# Mutating a minibinder against a Streptomyces glycosyltransferase 2-like protein

The target is a glycosyltransferase 2-like domain-containing protein from Streptomyces.

Target sequence: MVMDANETETRGSGTAGPDAAEPDVSIVIGAYEAMPYLIRCLESVEEQTLAADRMEIVAVDDGSTDGTGEYLDSFAARTAIPMRVVHQANSGGPSGPRNVGLGLARGRYVFFLDADDYFGPEALERMVAMGDRAGTDVVLGKIVGVNRGAAKSMWKETVERADLYRSNVKFTLSAQKLFRRALLQRLGMSFDEKLRTGEDALFTMEAYLRGAASPSWRTTPATTSWAGTTAST

Starting binder sequence: VSEELKEEIMEIIVDSFGIILGRVTKDFREGRLTEAELNAYIDRQLARMRQLLVLMNAEDEEDAKRKVEEIKGKTADLLKELAAQ

A model of the two together, with the target as the first chain:
């Protein structure tokens, strides 16, 4: 018999009691050795024009030793955003913490935010509004930076750590998108924890294709082109 | 593996897989495929994508090249099959 002990270490600052309204979006942040980048990442979530009570943060510290876990706890204790923090032994990649966060998410939508990236101020409000207006299961938003110069700097660092695959597929198929949670649950989707590269591309491709293909969803195809130009800043 | 092989893998994933899945999705919406047939195409394509992603980190260049060529051939065969419909 396997017991799930990690939930006993969940920490929260918000008012996520039984009577709390369902959030519009769950921001799932898997973090491993994410300092100092995590500071700007979390500040960008606080800076969102979407009201704090319409979002939640689910952060998973994947066995960090550089102060990442401590920063998450400190942030959770002071933020107005409902927030859950999970601490776990290192799983060996981003899939583990993302899958844990997905399992805890309560929002109508889920967004997987890399701990070394950040939102433009209106990103979540615009993406949620588009998902609601269009009735789509996947909304593409460009997450890099708030200004073209700043976005280029942060995204350049990520691209420089990856090869040619990263520059083409990650921009198109990254998991940093708004997903309707009910779709992910119905399909039983998770990130492939055995993949070392491209787990986000595989996840995103599956969500696109099975969401668009399922008659029970009555879904339109994913609407990706307009969101890529309006989500940053 | 080499940058050249990684680039070839990316081209298969981005260009060829997108074309295949766009065609089968259209055929499903237009009633030429059953849901079971559509899901079989999706399952096959996702499995091939996974195989290619594993090869991005392979150490044996010659073995990886051979496996990429096998997948590329299967992808080309599927494109021919879809065009004949």
């Amino acid at each position: 018999m396997v017991m799930d002990a990690n939930e006993t270490e969940t920490r929260g600052s918000g008012t996520a009691g039984p009577d709390a309204a369902e959030p519009d979006v769950s921001i799932v942040i898997g973090a491993y050795e994410a300092m100092p980048y995590l500071i700007r990442c979390l500040e960008s979530v606080e800076e969102q024009t979407l009201a704090a009570d319409r979002m939640e943060i689910v952060a998973v510290d994947d066995g960090s030793t550089d102060g990442t876990g401590e920063y998450l706890d400190s942030f959770a204790a002071r933020t107005a955003i409902p927030m859950r923090v999970v601490h776990q032994a290192n799983s060996g990649g981003p899939s583990g913490p993302r899958n844990v966060g997905l399992g805890l998410a309560r929002g109508r939508y889920v967004f997987f935010l890399d701990a070394d990236d950040y939102f433009g101020p209106e990103a979540l409000e615009r993406m949620v509004a588009m998902g609601d207006r269009a009735g789509t299961d996947v909304v593409l938003g460009k997450i890099v930076g708030v200004n073209r110069g700043a976005a280029k700097s942060m995204w350049k660092e990520t691209v420089e750590r990856a090869d040619l695959y990263r520059s083409n597929v990650k921009f198109t198929l990254s998991a940093q998108k708004l997903f309707r949670r009910a779709l992910l649950q119905r399909l039983g989707m998770s990130f492939d924890e055995k993949l070392r590269t491209g787990e986000d591309a595989l996840f995103t491709m599956e969500a696109y294709l099975r969401g668009a293909a399922s008659p029970s969803w009555r879904t339109t195809p994913a609407t990706t082109s307009w969101a890529g130009t309006t989500a940053s800043t | 593996v080499s940058e050249e092989l990684k680039e070839e893998i990316m081209e298969i994933i981005v260009d060829s897989f997108g074309i295949i899945l766009g065609r089968v999705t259209k055929d499903f919406r237009e009633g030429r495929l059953t849901e079971a047939e559509l899901n079989a195409y999706i399952d096959r394509q996702l499995a091939r994508m996974r195989q290619l992603l594993v090869l991005m980190n392979a150490e044996d260049e010659e073995d990886a090249k051979r496996k990429v060529e096998e997948i590329k051939g299967k992808t080309a065969d599927l494109l021919k099959e879809l065009a004949a419909q």

All structures and binding effects described here are computed, not measured.

## V14→S and N57→A

Together, the binder mutations V14→S and N57→A are predicted to improve binding over the starting design. In the first helix, S14 rests against target V169, which valine only grazed. In the second, A57 trades a hydrogen bond to target T197 for packing on R196. The binder shifts, bringing its I13 onto target M205 and its F17 onto L173 and Y208, and this added hydrophobic contact may explain the gain. The variant becomes the reference, the best design so far, on which new mutations are made and judged.

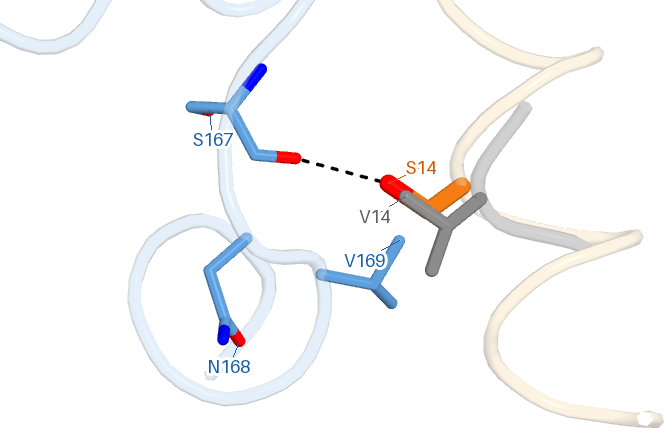
V14→S beside target S167, N168 and V169, with the old side chain gray, the new one orange and target residues blue. Dashes in these pictures mark polar contacts in a single prediction; the text follows the consensus of the predictions, so the two can differ.

## F17→M and L46→D

Predicted affinity falls sharply with F17→M and L46→D, and no reliable bound structure emerges. In the reference, binder F17 and L46 both cover target M205 and L209. Removing the ring while placing a carboxylate near target E206 probably disrupts this largely nonpolar patch.

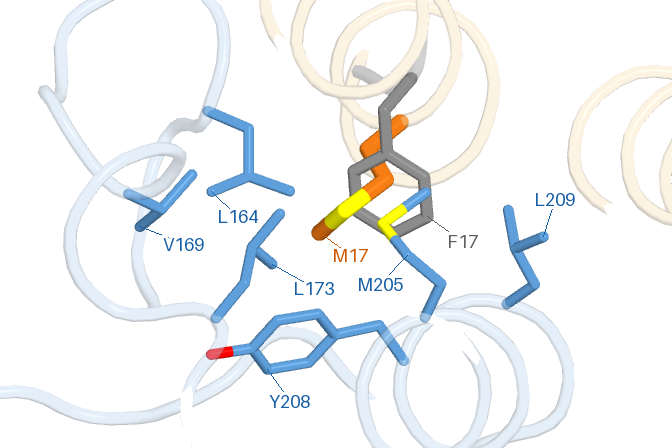
F17→M among target L173, M205, Y208 and L209.

## R23→L and A57→H

R23→L with A57→H is predicted to be very harmful. Binder position 23 has no stable target contact in either form. H57 regains the hydrogen bond to target T197, but binder I13 and F17 leave M205, and F17 also leaves L173. The polar bond seems a poor exchange for that packing.

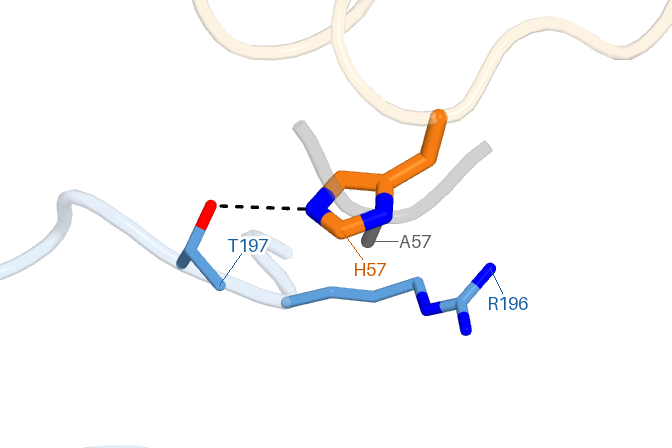
A57→H next to target R196 and T197.

## E35→A and D43→L

Combining E35→A and D43→L brings a large predicted loss. Binder A35 gives up the contact with target P215, and L43 still touches target R210 but cannot form aspartate's salt bridge. The missing charge pair is a plausible cause, although binder F17 and V24 also lose contacts.

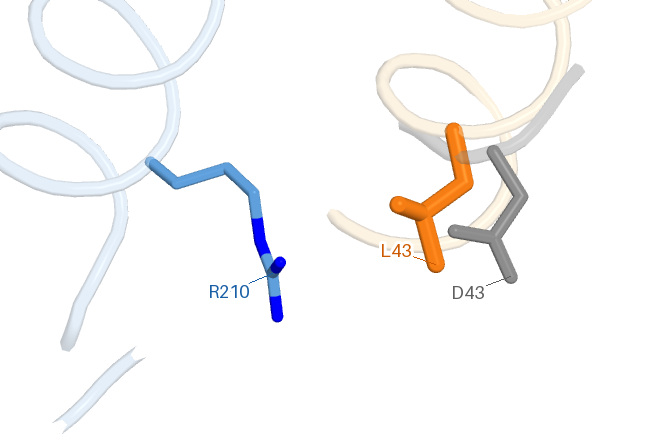
D43→L beside target R210.

## L46→E and L53→V

L46→E and L53→V are predicted to impair binding severely, leaving its geometry uncertain. As with aspartate, an acid at binder position 46 would face nonpolar target M205 and L209 and the like-charged E206. The shorter V53 may also struggle to reach target L195 and G198.

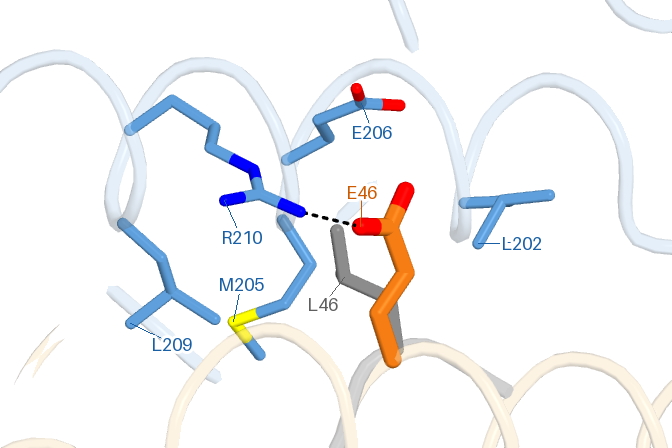
L46→E amid target L202, M205, E206 and L209.

## I13→Y and L21→M

The pair I13→Y and L21→M is predicted to diminish binding. Binder Y13 adds a hydrogen bond to the backbone of target K170 and packs on F171 and L173, while M21 keeps leucine's partners, target Y165 and L209. However, binder F17 loses L173, and V24 loses A212 and A213. The bulky tyrosine may gain contacts at its neighbors' expense.

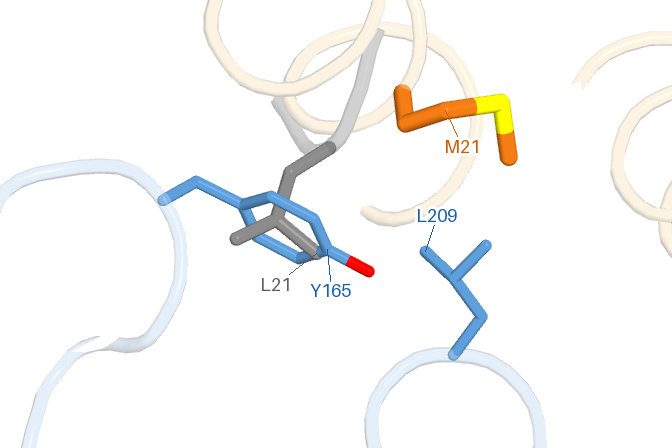
L21→M near target Y165 and L209, with the old binder laid onto the new pose.

## I42→A and L53→G

With I42→A and L53→G, predicted affinity falls. Binder A42 retains target L209 but no longer reaches R210, and G53 merely brushes the target's L195–G198 loop. Both mutations remove nonpolar bulk from the second helix, and glycine may also loosen it. New contacts elsewhere apparently do not compensate.

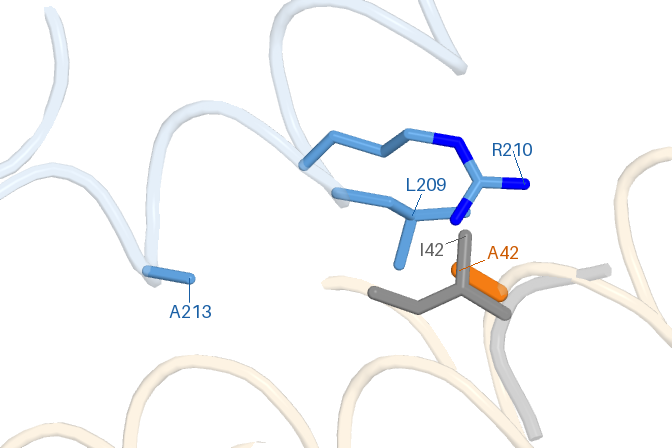
I42→A facing target L209, R210 and A213.

## I20→S and F28→R

I20→S and F28→R are predicted to boost binding. Binder S20 all but loses contact with target L209. R28 leaves phenylalanine's site on target A213–P215 and donates hydrogen bonds to the backbone of L209, R210 and G211. Carbonyls exposed near the end of a helix suit arginine, which may account for the gain, though neither mutation is tested alone. Both enter the reference.

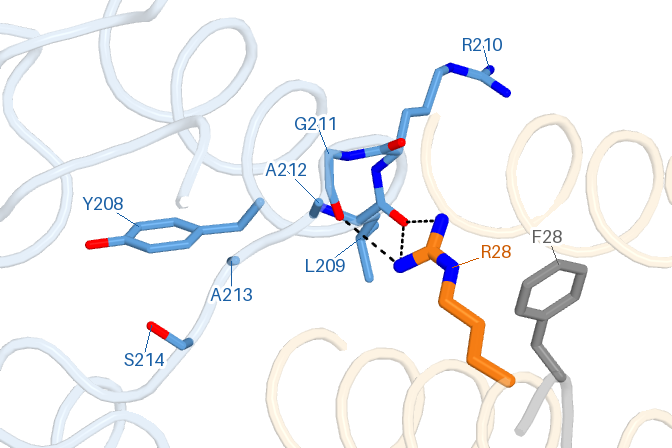
F28→R alongside target residues Y208 to S214.

## F17→P and L46→I

A steep predicted loss follows F17→P and L46→I. Binder P17 keeps only target L209, and I46 only E206, so both abandon M205. Proline probably distorts the first helix, while isoleucine's different branching may fit poorly despite being as hydrophobic as leucine.

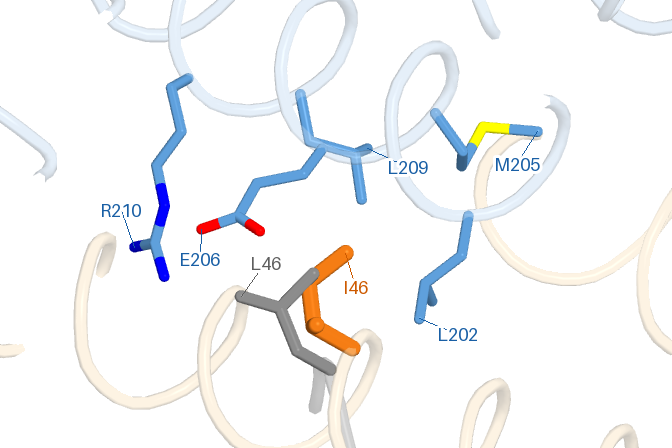
L46→I among target L202, M205, E206 and L209.

## V24→P and D43→N

V24→P plus D43→N is predicted to diminish binding greatly. Binder P24 loses target L209, as do F17 and R28, consistent with a disturbed first helix. N43 hydrogen-bonds to target R210, but a neutral amide lacks the charge attraction that aspartate supplies.

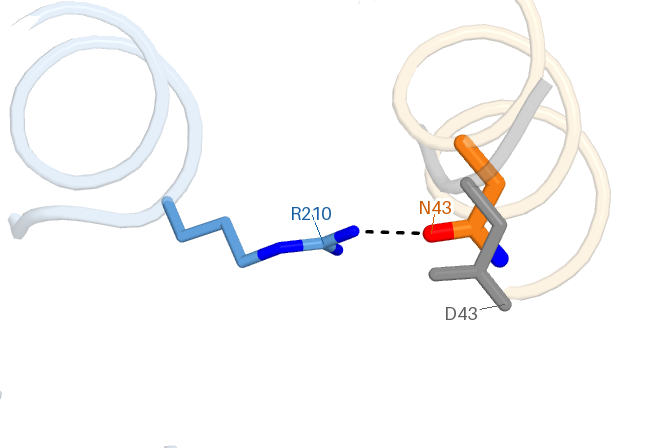
D43→N beside target R210.

## L21→S and R50→E

Predicted affinity plunges with L21→S and R50→E, and the binder cannot be placed with confidence. Serine withdraws nonpolar cover from target L209. Binder R50 forms a salt bridge with target D192 and lies across L195 and L202, so glutamate would likely turn attraction into repulsion.

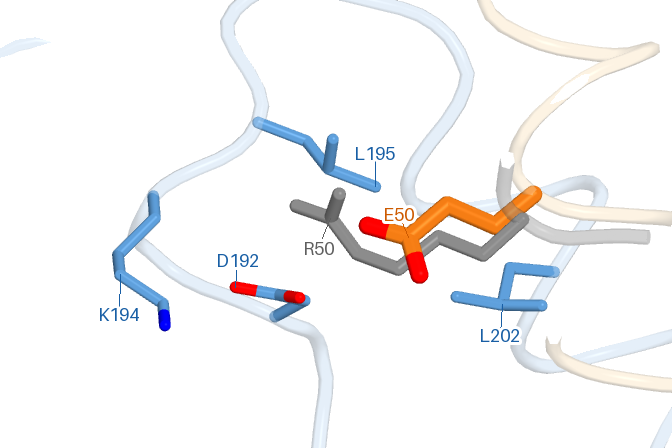
R50→E near target D192, K194, L195 and L202.

## F17→L and L53→S

F17→L and L53→S are predicted to be harmful. Binder L17 holds target M205, Y208 and L209 but exchanges L173 for L164, while S53 keeps L195 and loses G198. Leucine preserves much of the ring's packing, which may be why this predicted loss is milder than those with methionine or proline at position 17, though the partner mutations differ.

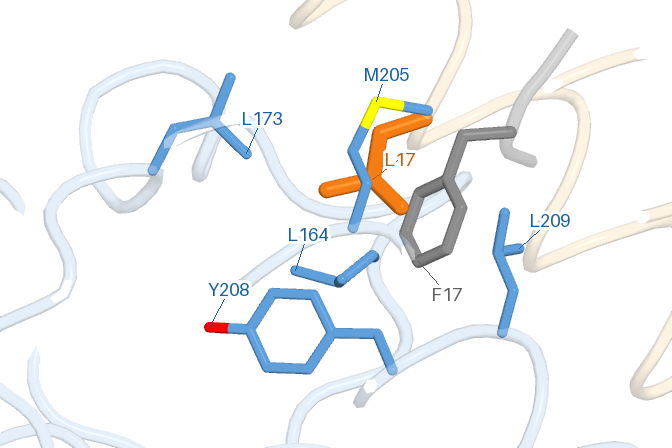
F17→L surrounded by target L164, L173, M205, Y208 and L209.

## R50→T and A57→P

Introducing R50→T and A57→P is predicted to impair binding heavily. Neither new binder residue keeps a stable contact, so the bridge to target D192 and the packing on L195, L202 and R196 at these positions vanish. Threonine is uncharged and probably too short, and proline may strain the helix.

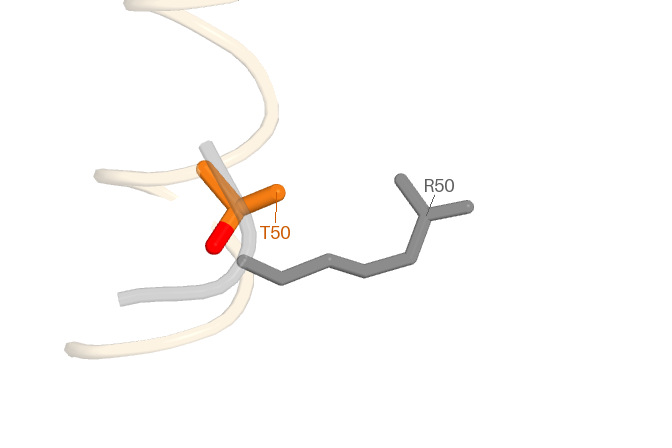
R50→T, with the old binder laid onto the new pose and no target residue close enough to be drawn.

## M49→Y and R50→I

M49→Y and R50→I produce a major predicted loss. The binder docks differently, with Y49 on target L202 instead of M205 and I50 making no lasting contact. Even a hydrophobic replacement thus loses arginine's packing here, suggesting that reach matters along with charge.

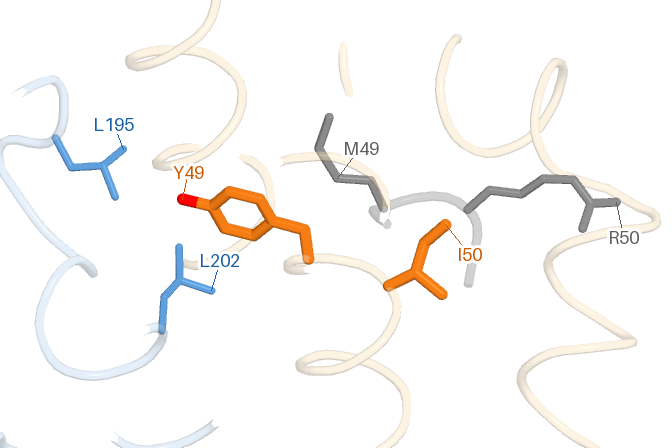
R50→I and M49→Y near target L195 and L202, with the old binder laid onto the new pose.

## I13→F and F17→E

Binding is predicted to suffer greatly from I13→F and F17→E, with no dependable arrangement of the complex. Binder E17 would bring a charge into the patch formed by target L173, M205, Y208 and L209, where shedding water is costly. F13 may add crowding near M205.

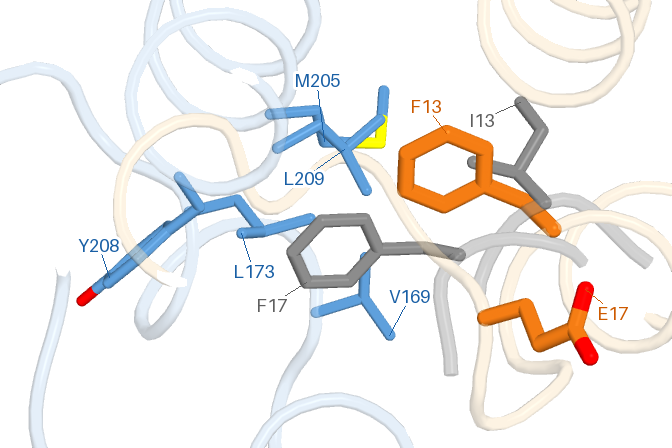
F17→E and I13→F near target V169, L173, M205, Y208 and L209, with the variant laid onto the earlier design's pose.

## G18→E and Q45→F

Predicted affinity rises with G18→E and Q45→F. Binder F45 packs on target L209, where glutamine made no stable contact, and L46 now also reaches L202. E18 loses glycine's faint contact with target Y165 but may steady the first helix. Either effect could outweigh R28's lost hydrogen bond to the target R210 backbone. This variant becomes the reference.

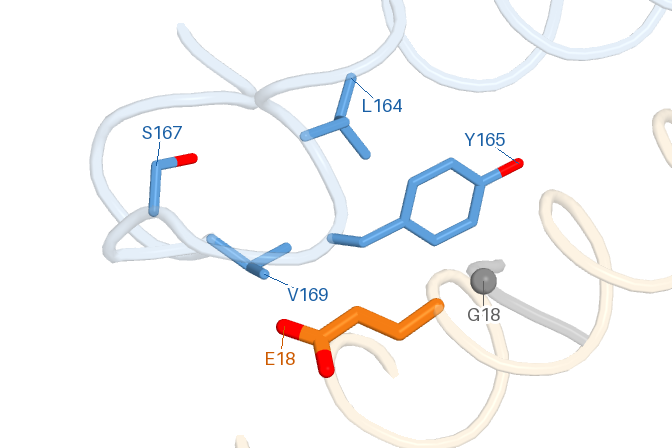
G18→E near target L164, Y165, S167 and V169.

## E18→F and I42→F

E18→F and I42→F are predicted to impair binding. Binder F18 gains a contact with target T172, and F42 keeps L209 while moving from R210 to A213. These contacts do not clearly explain the loss, although alanine at position 42 also gives up R210 in a variant predicted to bind less well.

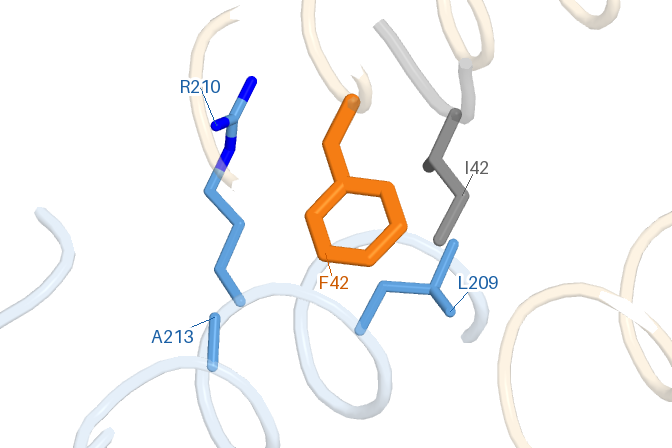
I42→F facing target L209, R210 and A213.

## The resulting design and the target's preferences

The best design carries V14→S, G18→E, I20→S, F28→R, Q45→F and N57→A. Its interface is modelled with confidence, and its predicted binding is far better than that of the starting design.

Final binder sequence: VSEELKEEIMEIISDSFEISLGRVTKDRREGRLTEAELNAYIDRFLARMRQLLVLMAAEDEEDAKRKVEEIKGKTADLLKELAAQ

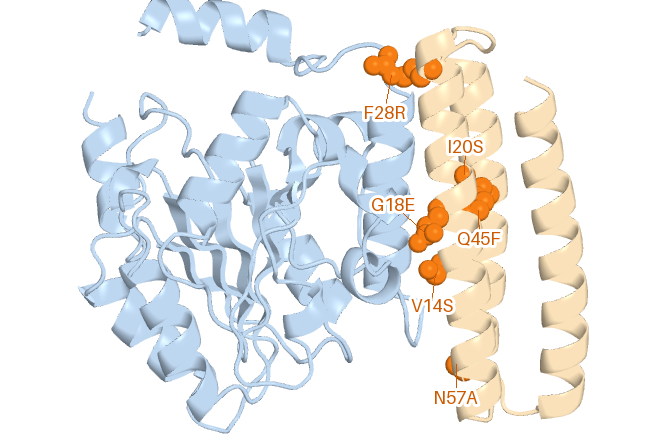
The final complex, with the target pale blue, the binder pale orange and side chains that differ from the start as orange spheres.

Because every variant changes two positions, preferences for single residues remain inferences. Above all, the predictions favor nonpolar cover for the target helix bearing M205, Y208 and L209. Binder F17 and L46 are central, and every variant replacing either is predicted to bind less well. Binder I13, L21, V24, I42, F45 and M49 complete this surface, while L53 and a small A57 meet the target's L195–G198 loop.

Around that core, the predictions favor complementary polar groups: aspartate at binder position 43 for target R210, and a long, positive arginine at 50 for target D192. Binder R28 supplies a donor to the target backbone, at A212 in the final design, and a small S14 fits against target V169.

The predictions disfavor acids at binder positions 17, 46 and 50, loss of charge at 43 or 50, smaller side chains at 53, and prolines in the contacting helices. Aromatic bulk accompanies a predicted gain at 45 but predicted losses at 13, 18, 42 and 49, so new contacts appear most useful when the existing packing stays in place.